# Fitting a minibinder to McrB

The surface that this binder covers on McrB, a bacterial mitomycin resistance protein, is chemically varied. It includes two neighboring tryptophans, exposed backbone at the start of a helix, a loop bearing an aspartate, and several charged side chains. The binder has 74 residues and three helices.

Target sequence: MSPDKVQRSKLNTLTDLPNVGKAVAEDLALLGITQPQDLAGQDAYEMYDRLCSLTSTRHDPCMIDIFLSLVDFMQGNEPKPWWHFTEQRKAFLADK

Starting binder: SEERLERRSRLLLRMIRASPAFAGETEDDKELMAQIPVRSAADGDFNGTSVPEFLRAAFRRALRSNLRRVRRRQ

Backbone model:
């Protein structure tokens, strides 16, 4: 769902989450995440590594940004576009 | 620039909406598919590339990614 449309009071399915459509919801299901509450305590980078392992595919790094946006939202923060997390991800992955 | 990225994402979204290859995808999925390749390419891969060349490359990335997802579902 576009972040602008997300309502915290109406989190029934994964597609009610910011930046999550059917495709991302299917990826989350592979990780054992089938409802919004299952994101509590998850680590976006560990989720990405597990997804790549389970699918034998190197996914676009923007998937990390999507997962960061979900973890951030479930901590109580406002819904944000996933690309607001790109700088944070690049800094974390960079060894500088 | 953010304005350039948003304009290119809107153009790619029009291409995706018009394509039969994406007819089975939800509107939320189409919007996401239009954002990812445009913003992933911000590494400078598109410096000096014309807008039509950029959009063709981004569209092919979206198609490839969507094909892989469809195959996993089956």
């Amino acid at each position: 769902m576009s972040p602008d449309k997300v309502q915290r009071s109406k989190l029934n399915t994964l597609t009610d989450l910011p930046n999550v459509g059917k495709a991302v919801a299917e990826d989350l299901a592979l990780l054992g995440i089938t409802q919004p509450q299952d994101l509590a305590g998850q680590d976006a980078y560990e989720m990405y590594d597990r997804l790549c392992s389970l699918t034998s595919t190197r996914h676009d790094p923007c998937m990390i940004d999507i997962f960061l946006s979900l973890v951030d939202f479930m901590q109580g923060n406002e819904p944000k576009p996933w690309w607001h997390f790109t700088e944070q991800r690049k800094a974390f992955l960079a060894d500088k | 620039s953010e304005e350039r990225l948003e304009r290119r994402s809107r153009l790619l979204l029009r291409m995706i909406r018009a394509s039969p290859a994406f007819a089975g995808e939800t509107e939320d999925d189409k919007e996401l598919m239009a954002q990812i390749p445009v913003r992933s390419a911000a590494d400078g891969d598109f410096n000096g590339t014309s807008v039509p060349e950029f959009l063709r490359a981004a569209f092919r990335r979206a198609l490839r990614s969507n094909l892989r997802r469809v195959r996993r579902r089956q």

Initially, the binder's second helix runs from target G21, K22 and A23 past D60 to W82, W83 and K90, while arginines on its third helix pair with target E26 and D27. Each mutant is compared with the parent, meaning the best design so far. All structures and binding changes here are computed predictions, with nothing measured.

## Target D60 and the acidic pair

The first mutant changes S to H at position 40 and R to A at position 69. On the binder's second helix, S40 hydrogen-bonds to target D60; on the third, R69 rests against target A23 and forms a salt bridge with D27. When both mutations enter the parent, predicted binding is greatly weakened, and no reliable bound arrangement emerges. Histidine may be too bulky for the serine's place, and alanine cannot pair with an acid.

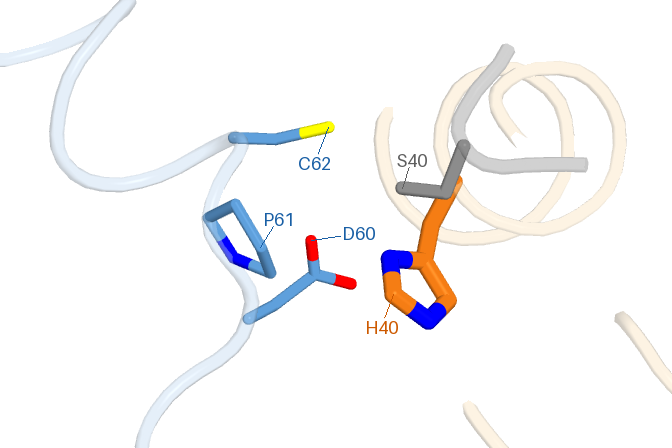
S to H at position 40 near target D60, P61 and C62, with the old side chain gray, the new one orange and target residues blue. Each close-up shows one of several predicted models, with close polar atoms joined by dashes; the description keeps to bonds found in a majority of the models.

Next, R to A at position 69 comes with F to K at position 54, a third-helix site with no consistent target contact. The predicted effect is strongly affinity-reducing, and the binder's placement becomes uncertain. Losing the bridge to target D27 is a plausible cause shared with the first mutant, though neither isolates it.

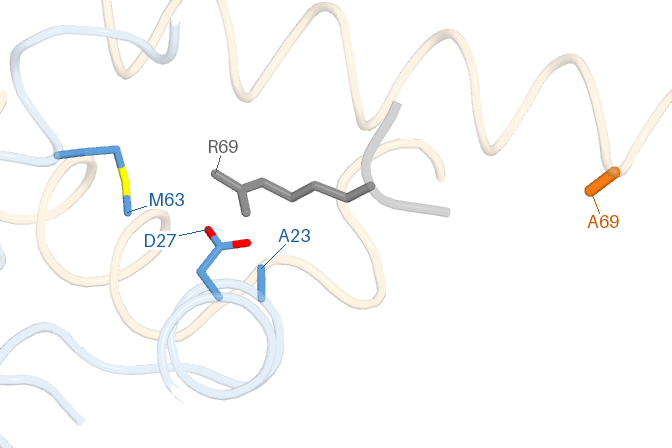
R to A at position 69, overlaid on the parent's pose beside target A23, D27 and M63.

S to G at position 40 removes the hydroxyl that meets target D60, while R to L at position 73 removes a third-helix salt bridge to target E26. Compared with the parent, this pair is predicted to reduce affinity sharply. No clear docking remains, perhaps because two polar contacts go at once and glycine loosens the helix.

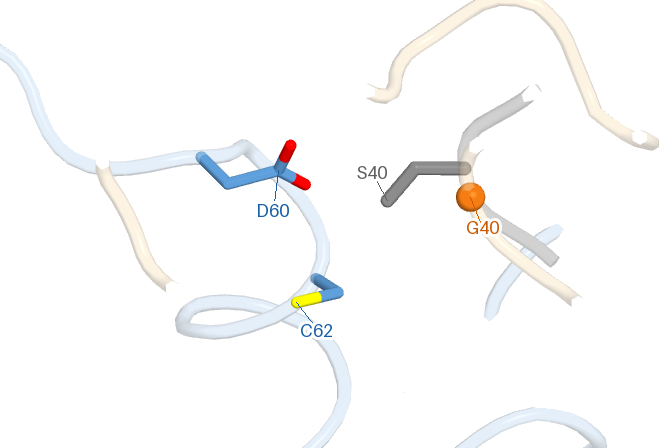
S to G at position 40, with target D60 and C62.

## The tryptophans and the exposed backbone

This mutant combines E to K at position 2 with R to P at position 39. Binder E2, on the first helix, only grazes target W83, whereas R39, on the second, lies against both tryptophans. Modelled engagement fades badly, leaving no dependable complex. Proline probably costs both the long side chain covering the rings and the regularity of the helix.

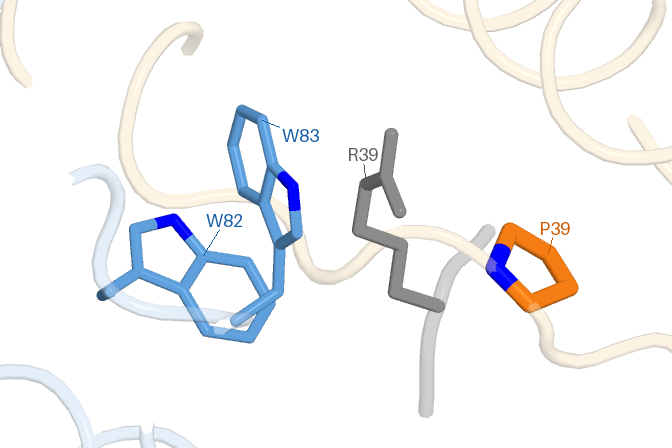
R to P at position 39, overlaid on the parent's pose beside target W82 and W83.

R to H at position 39 alters the same tryptophan contact, alongside R to Q at position 17, a first-helix site without a regular target partner. Binding drops steeply in the prediction, with no settled placement. Although aromatic, histidine may lack the reach and steady positive charge that suit arginine to tryptophan rings.

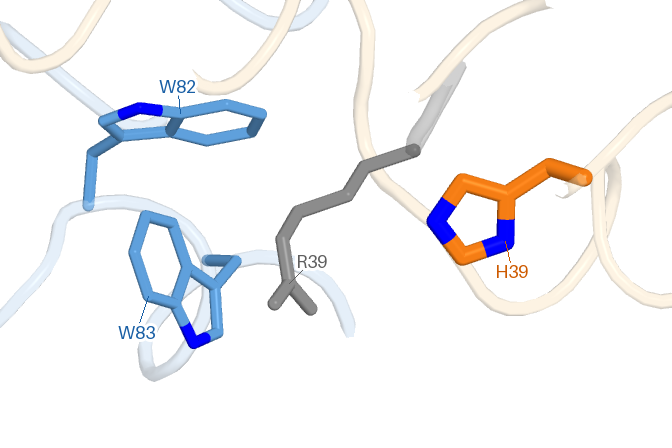
R to H at position 39, overlaid on the parent's pose beside target W82 and W83.

E to D at position 2 shortens the side chain near target W83, and D to H at position 29 replaces a second-helix residue that nestles against target G21 to A23, hydrogen-bonding to the backbone of K22 and A23. With both introduced, predicted binding is much weaker and the complex is poorly defined. Aspartate suits the free amide groups at a helix's start, a role histidine probably fills badly.

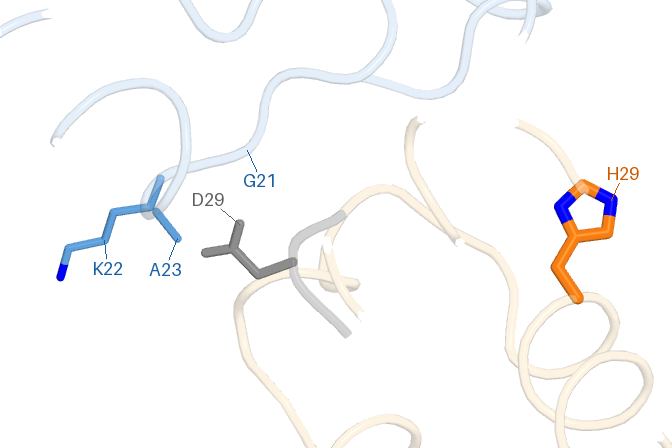
D to H at position 29, overlaid on the parent's pose beside target G21, K22 and A23.

## Along the binder's helices

P to A at position 37, in the second helix, and N to H at position 66, in the third, change residues with no lasting target contact. The pair is predicted to be affinity-enhancing and becomes the parent. Neither new residue engages the target, but binder R68 now meets target T57 and binder R69 gains a bridge to E26. Binder L32 and Q35 lose their packing against target W82, and L32 also against I66. Removing a proline may let the helix settle differently, though the two mutations cannot be separated.

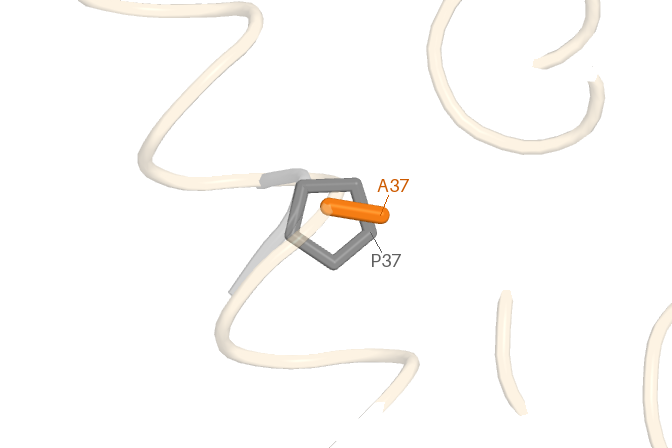
P to A at position 37, with no target residue close enough to draw.

On this parent, S to G at position 40 joins R to A at position 69. The serine still bonds to target D60, and the arginine holds target A23, E26 and D27. The combination is predicted to reduce affinity greatly. Neither replacement keeps a stable contact, and binder R68 leaves target T57. Both new residues appear too small to reach the old partners.

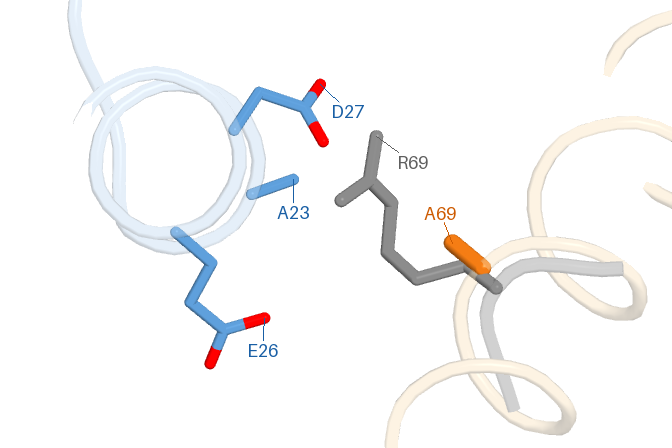
R to A at position 69, with target A23, E26 and D27.

E to L at position 2 replaces a residue that now hydrogen-bonds to target W83, and D to Q at position 29 replaces the partner of the target's K22 and A23 backbone. Engagement is expected to fade markedly. Binder L2 merely brushes W83, and Q29 keeps only the hydrogen bond to A23. Salt bridges from binder R61 to target D60 and from binder R69 to target E26 also disappear. Like histidine, glutamine seems a poor substitute for a short, negative side chain.

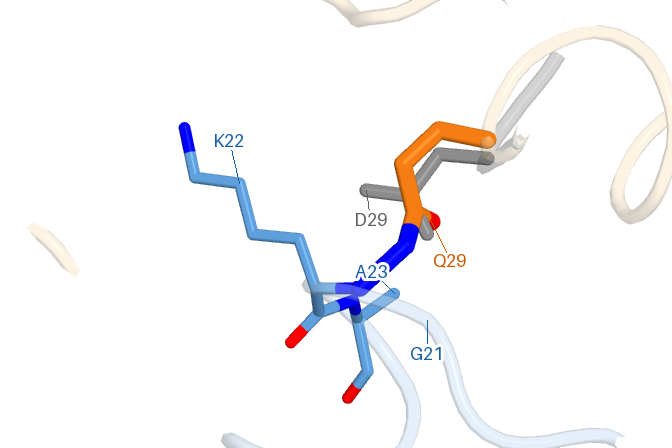
D to Q at position 29, with target G21, K22 and A23.

R to K at position 61 and R to K at position 69 both preserve charge on the third helix, where the first arginine pairs with target D60 and the second with E26 and D27. Computed binding drops. Binder K61 hardly reaches D60, while K69 keeps D27 but loses E26 and a hydrogen bond to the A23 backbone. Binder L32 regains target W82. Arginine's broad tip probably bridges partners that lysine cannot hold together.

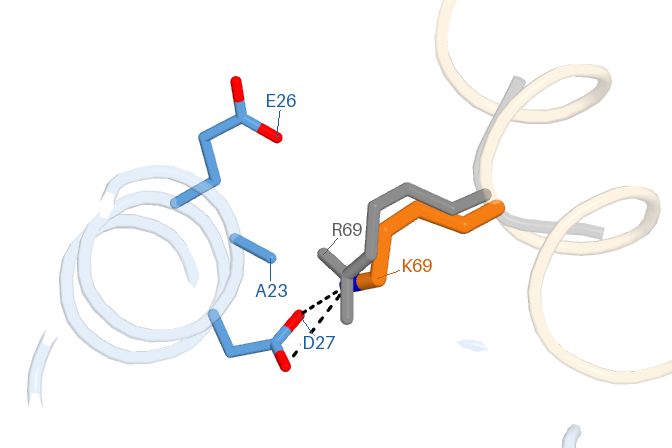
R to K at position 69, with target A23, E26 and D27.

Next come L to P at position 32 and R to M at position 72. Binder L32 lightly contacts target N19, V24, I66 and W82, while binder R72 pairs with D27 and leans on T55. These mutations weaken predicted binding severely, and the binder finds no convincing position. Proline may distort the second helix, and methionine cannot supply the salt bridge.

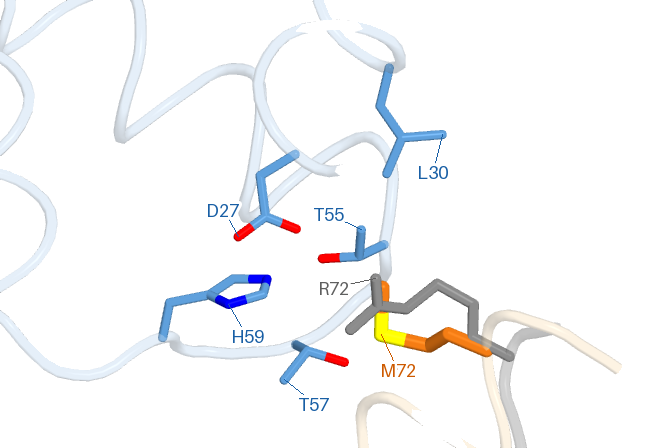
R to M at position 72, with target residues including D27, T55 and T57.

E to A at position 3 and A to I at position 41 affect first- and second-helix sites without persistent target contacts. The prediction is a gain in affinity, and both are carried forward. Neither acquires a partner, although binder L32 again packs against target I66. The contacts offer little explanation for the gain.

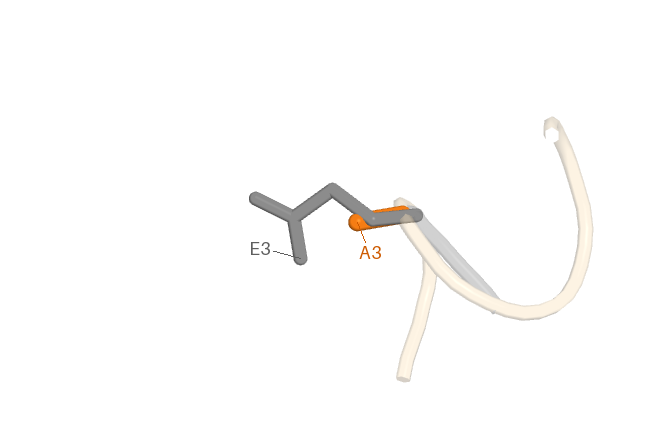
E to A at position 3, with no target residue near enough to show.

I to A at position 36 trims a second-helix residue lying against target D60, C62 and W82, while R to A at position 72 trims one resting on target T55. Relative to the parent, affinity is predicted to fall a long way. Binder A36 retains only W82, A72 has no steady partner, and binder S40 loses its bond to D60. Isoleucine's bulk probably fills space that alanine leaves empty.

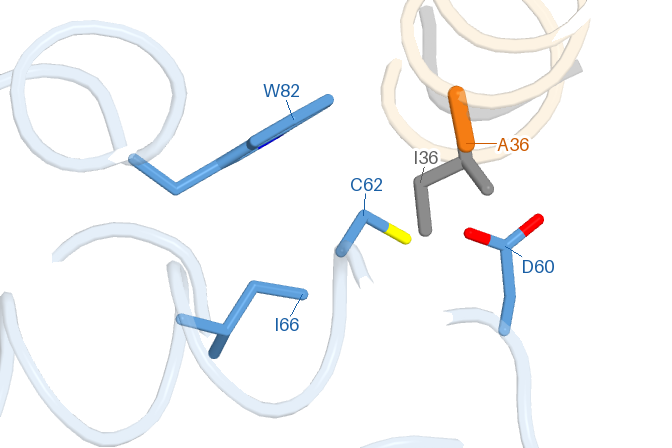
I to A at position 36, with target D60, C62, I66 and W82.

## The second helix and the adjoining loop

Q to F at position 35 changes a second-helix contact with target W83, and R to K at position 61 changes the bridge to target D60. Predicted engagement fades sharply, with no trustworthy docking. A rigid ring may fit poorly beside the tryptophan, but this lysine also appeared in an earlier setback, so either could be responsible.

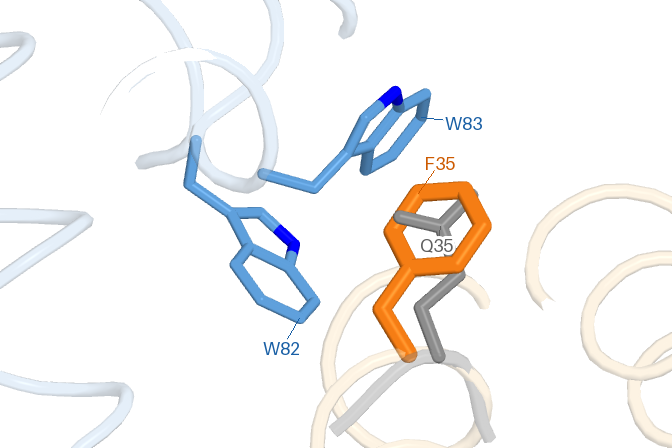
Q to F at position 35, with target W82 and W83.

D to R at position 28 reverses a second-helix charge that skims target M1 and S2, and R to L at position 72 alters the contact with target T55. Modelled binding drops heavily, and the bound arrangement is unresolved. Repulsion from lysines on this side of the target is one possibility, though there are no contacts to confirm it.

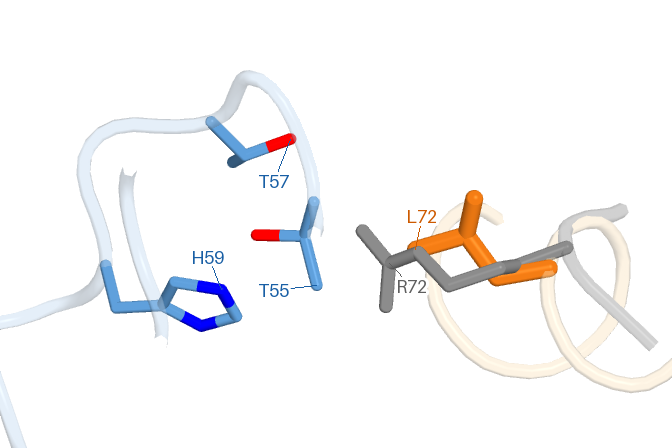
R to L at position 72, overlaid on the parent's pose beside target T55, T57 and H59.

D to E at position 45, in the loop after the second helix, is paired with F to K at position 54. Neither old residue touches the target consistently. With these mutations, predicted binding is greatly improved, giving a new parent.

The binder shifts on the target. Its E45 packs against target P61 and forms a salt bridge with R89, its F46 meets D60, and its N47 hydrogen-bonds with R58 and D60. In exchange, binder I36 and S40 release target D60, and binder L32 releases I66. Glutamate's extra carbon may provide the reach to R89. Binder K54 sits near the like-charged target K22, which looks unfavorable, but removing the phenylalanine could help the loop rearrange, so the credit stays with the pair.

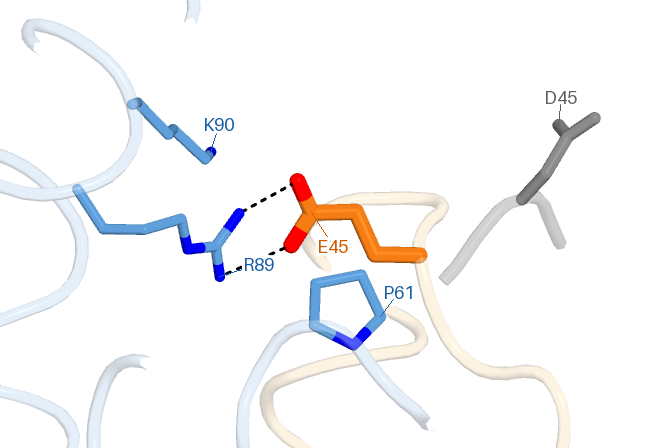
D to E at position 45, with the old binder overlaid on the new pose beside target P61, R89 and K90.

Q to Y at position 35 replaces the contact with target W83, and G to H at position 48 replaces a loop residue whose backbone hydrogen-bonds to target D60. The computed effect is strongly affinity-reducing, and no well-defined complex forms. Position 35 may again be rejecting an aromatic ring, or the loop may need a backbone shape that favors glycine.

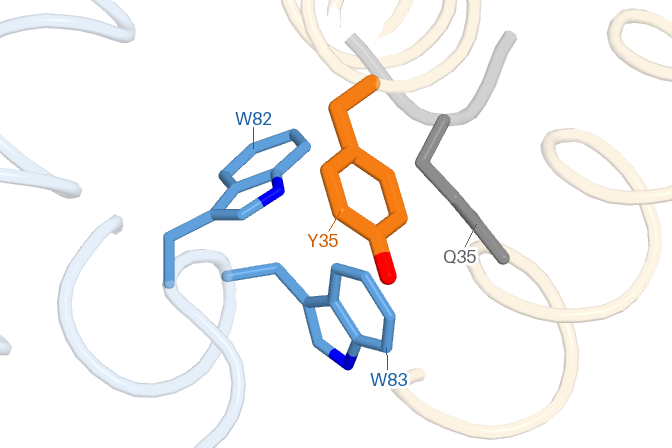
Q to Y at position 35, with target W82 and W83.

L to N at position 55 and L to F at position 63 change third-helix residues with no regular target contact. They are predicted to leave affinity about the same, so the parent stays. Neither new side chain engages the target, which may explain the tolerance. In the loop, binder T49 gains packing against target H59, while binder S50 loses its packing against D60.

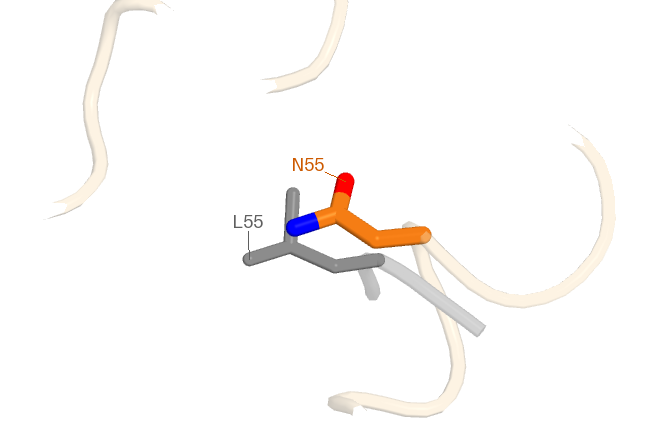
L to N at position 55, with no target residue within drawing range.

## The whole interface

The best design keeps E to A at position 3, P to A at position 37, A to I at position 41, D to E at position 45, F to K at position 54 and N to H at position 66. It is predicted to bind far better than the start, with a confidently modelled interface.

Final binder: SEARLERRSRLLLRMIRASPAFAGETEDDKELMAQIAVRSIADGEFNGTSVPEKLRAAFRRALRSHLRRVRRRQ

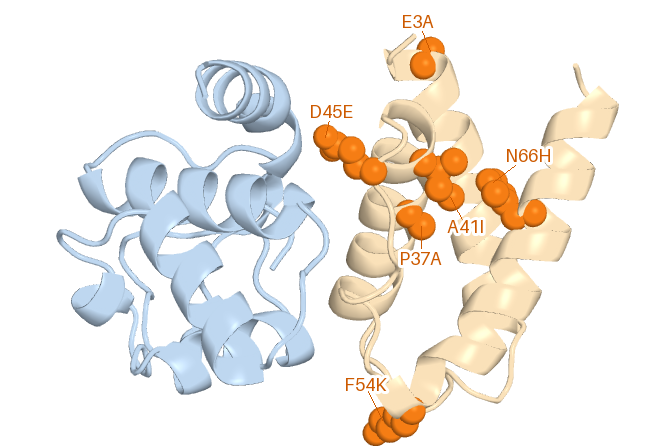
The final complex, with the target pale blue, the binder pale orange and side chains that differ from the start as orange spheres.

On the binder's second helix, the predictions favor an aspartate at position 29 against the target's backbone at K22, a bulky hydrophobic residue at 36 against C62 and W82, and an arginine at 39 across both tryptophans, with glutamine at 35 beside W83. Acidic binder residues at 28, 43 and 45 pair with target K5, K90 and R89, respectively.

They also favor a binder loop, F46 through S50, that surrounds target D60, largely through backbone hydrogen bonds. The third-helix arginines appear important in the earlier pose but are not among the final contacts.

The changes to avoid, each seen only alongside another mutation, are prolines in the second helix, aromatic rings at 35, a small residue at 36, and replacements for binder D29, R39 or G48. Positions without target contacts deserve attention, since every predicted gain here begins at such sites.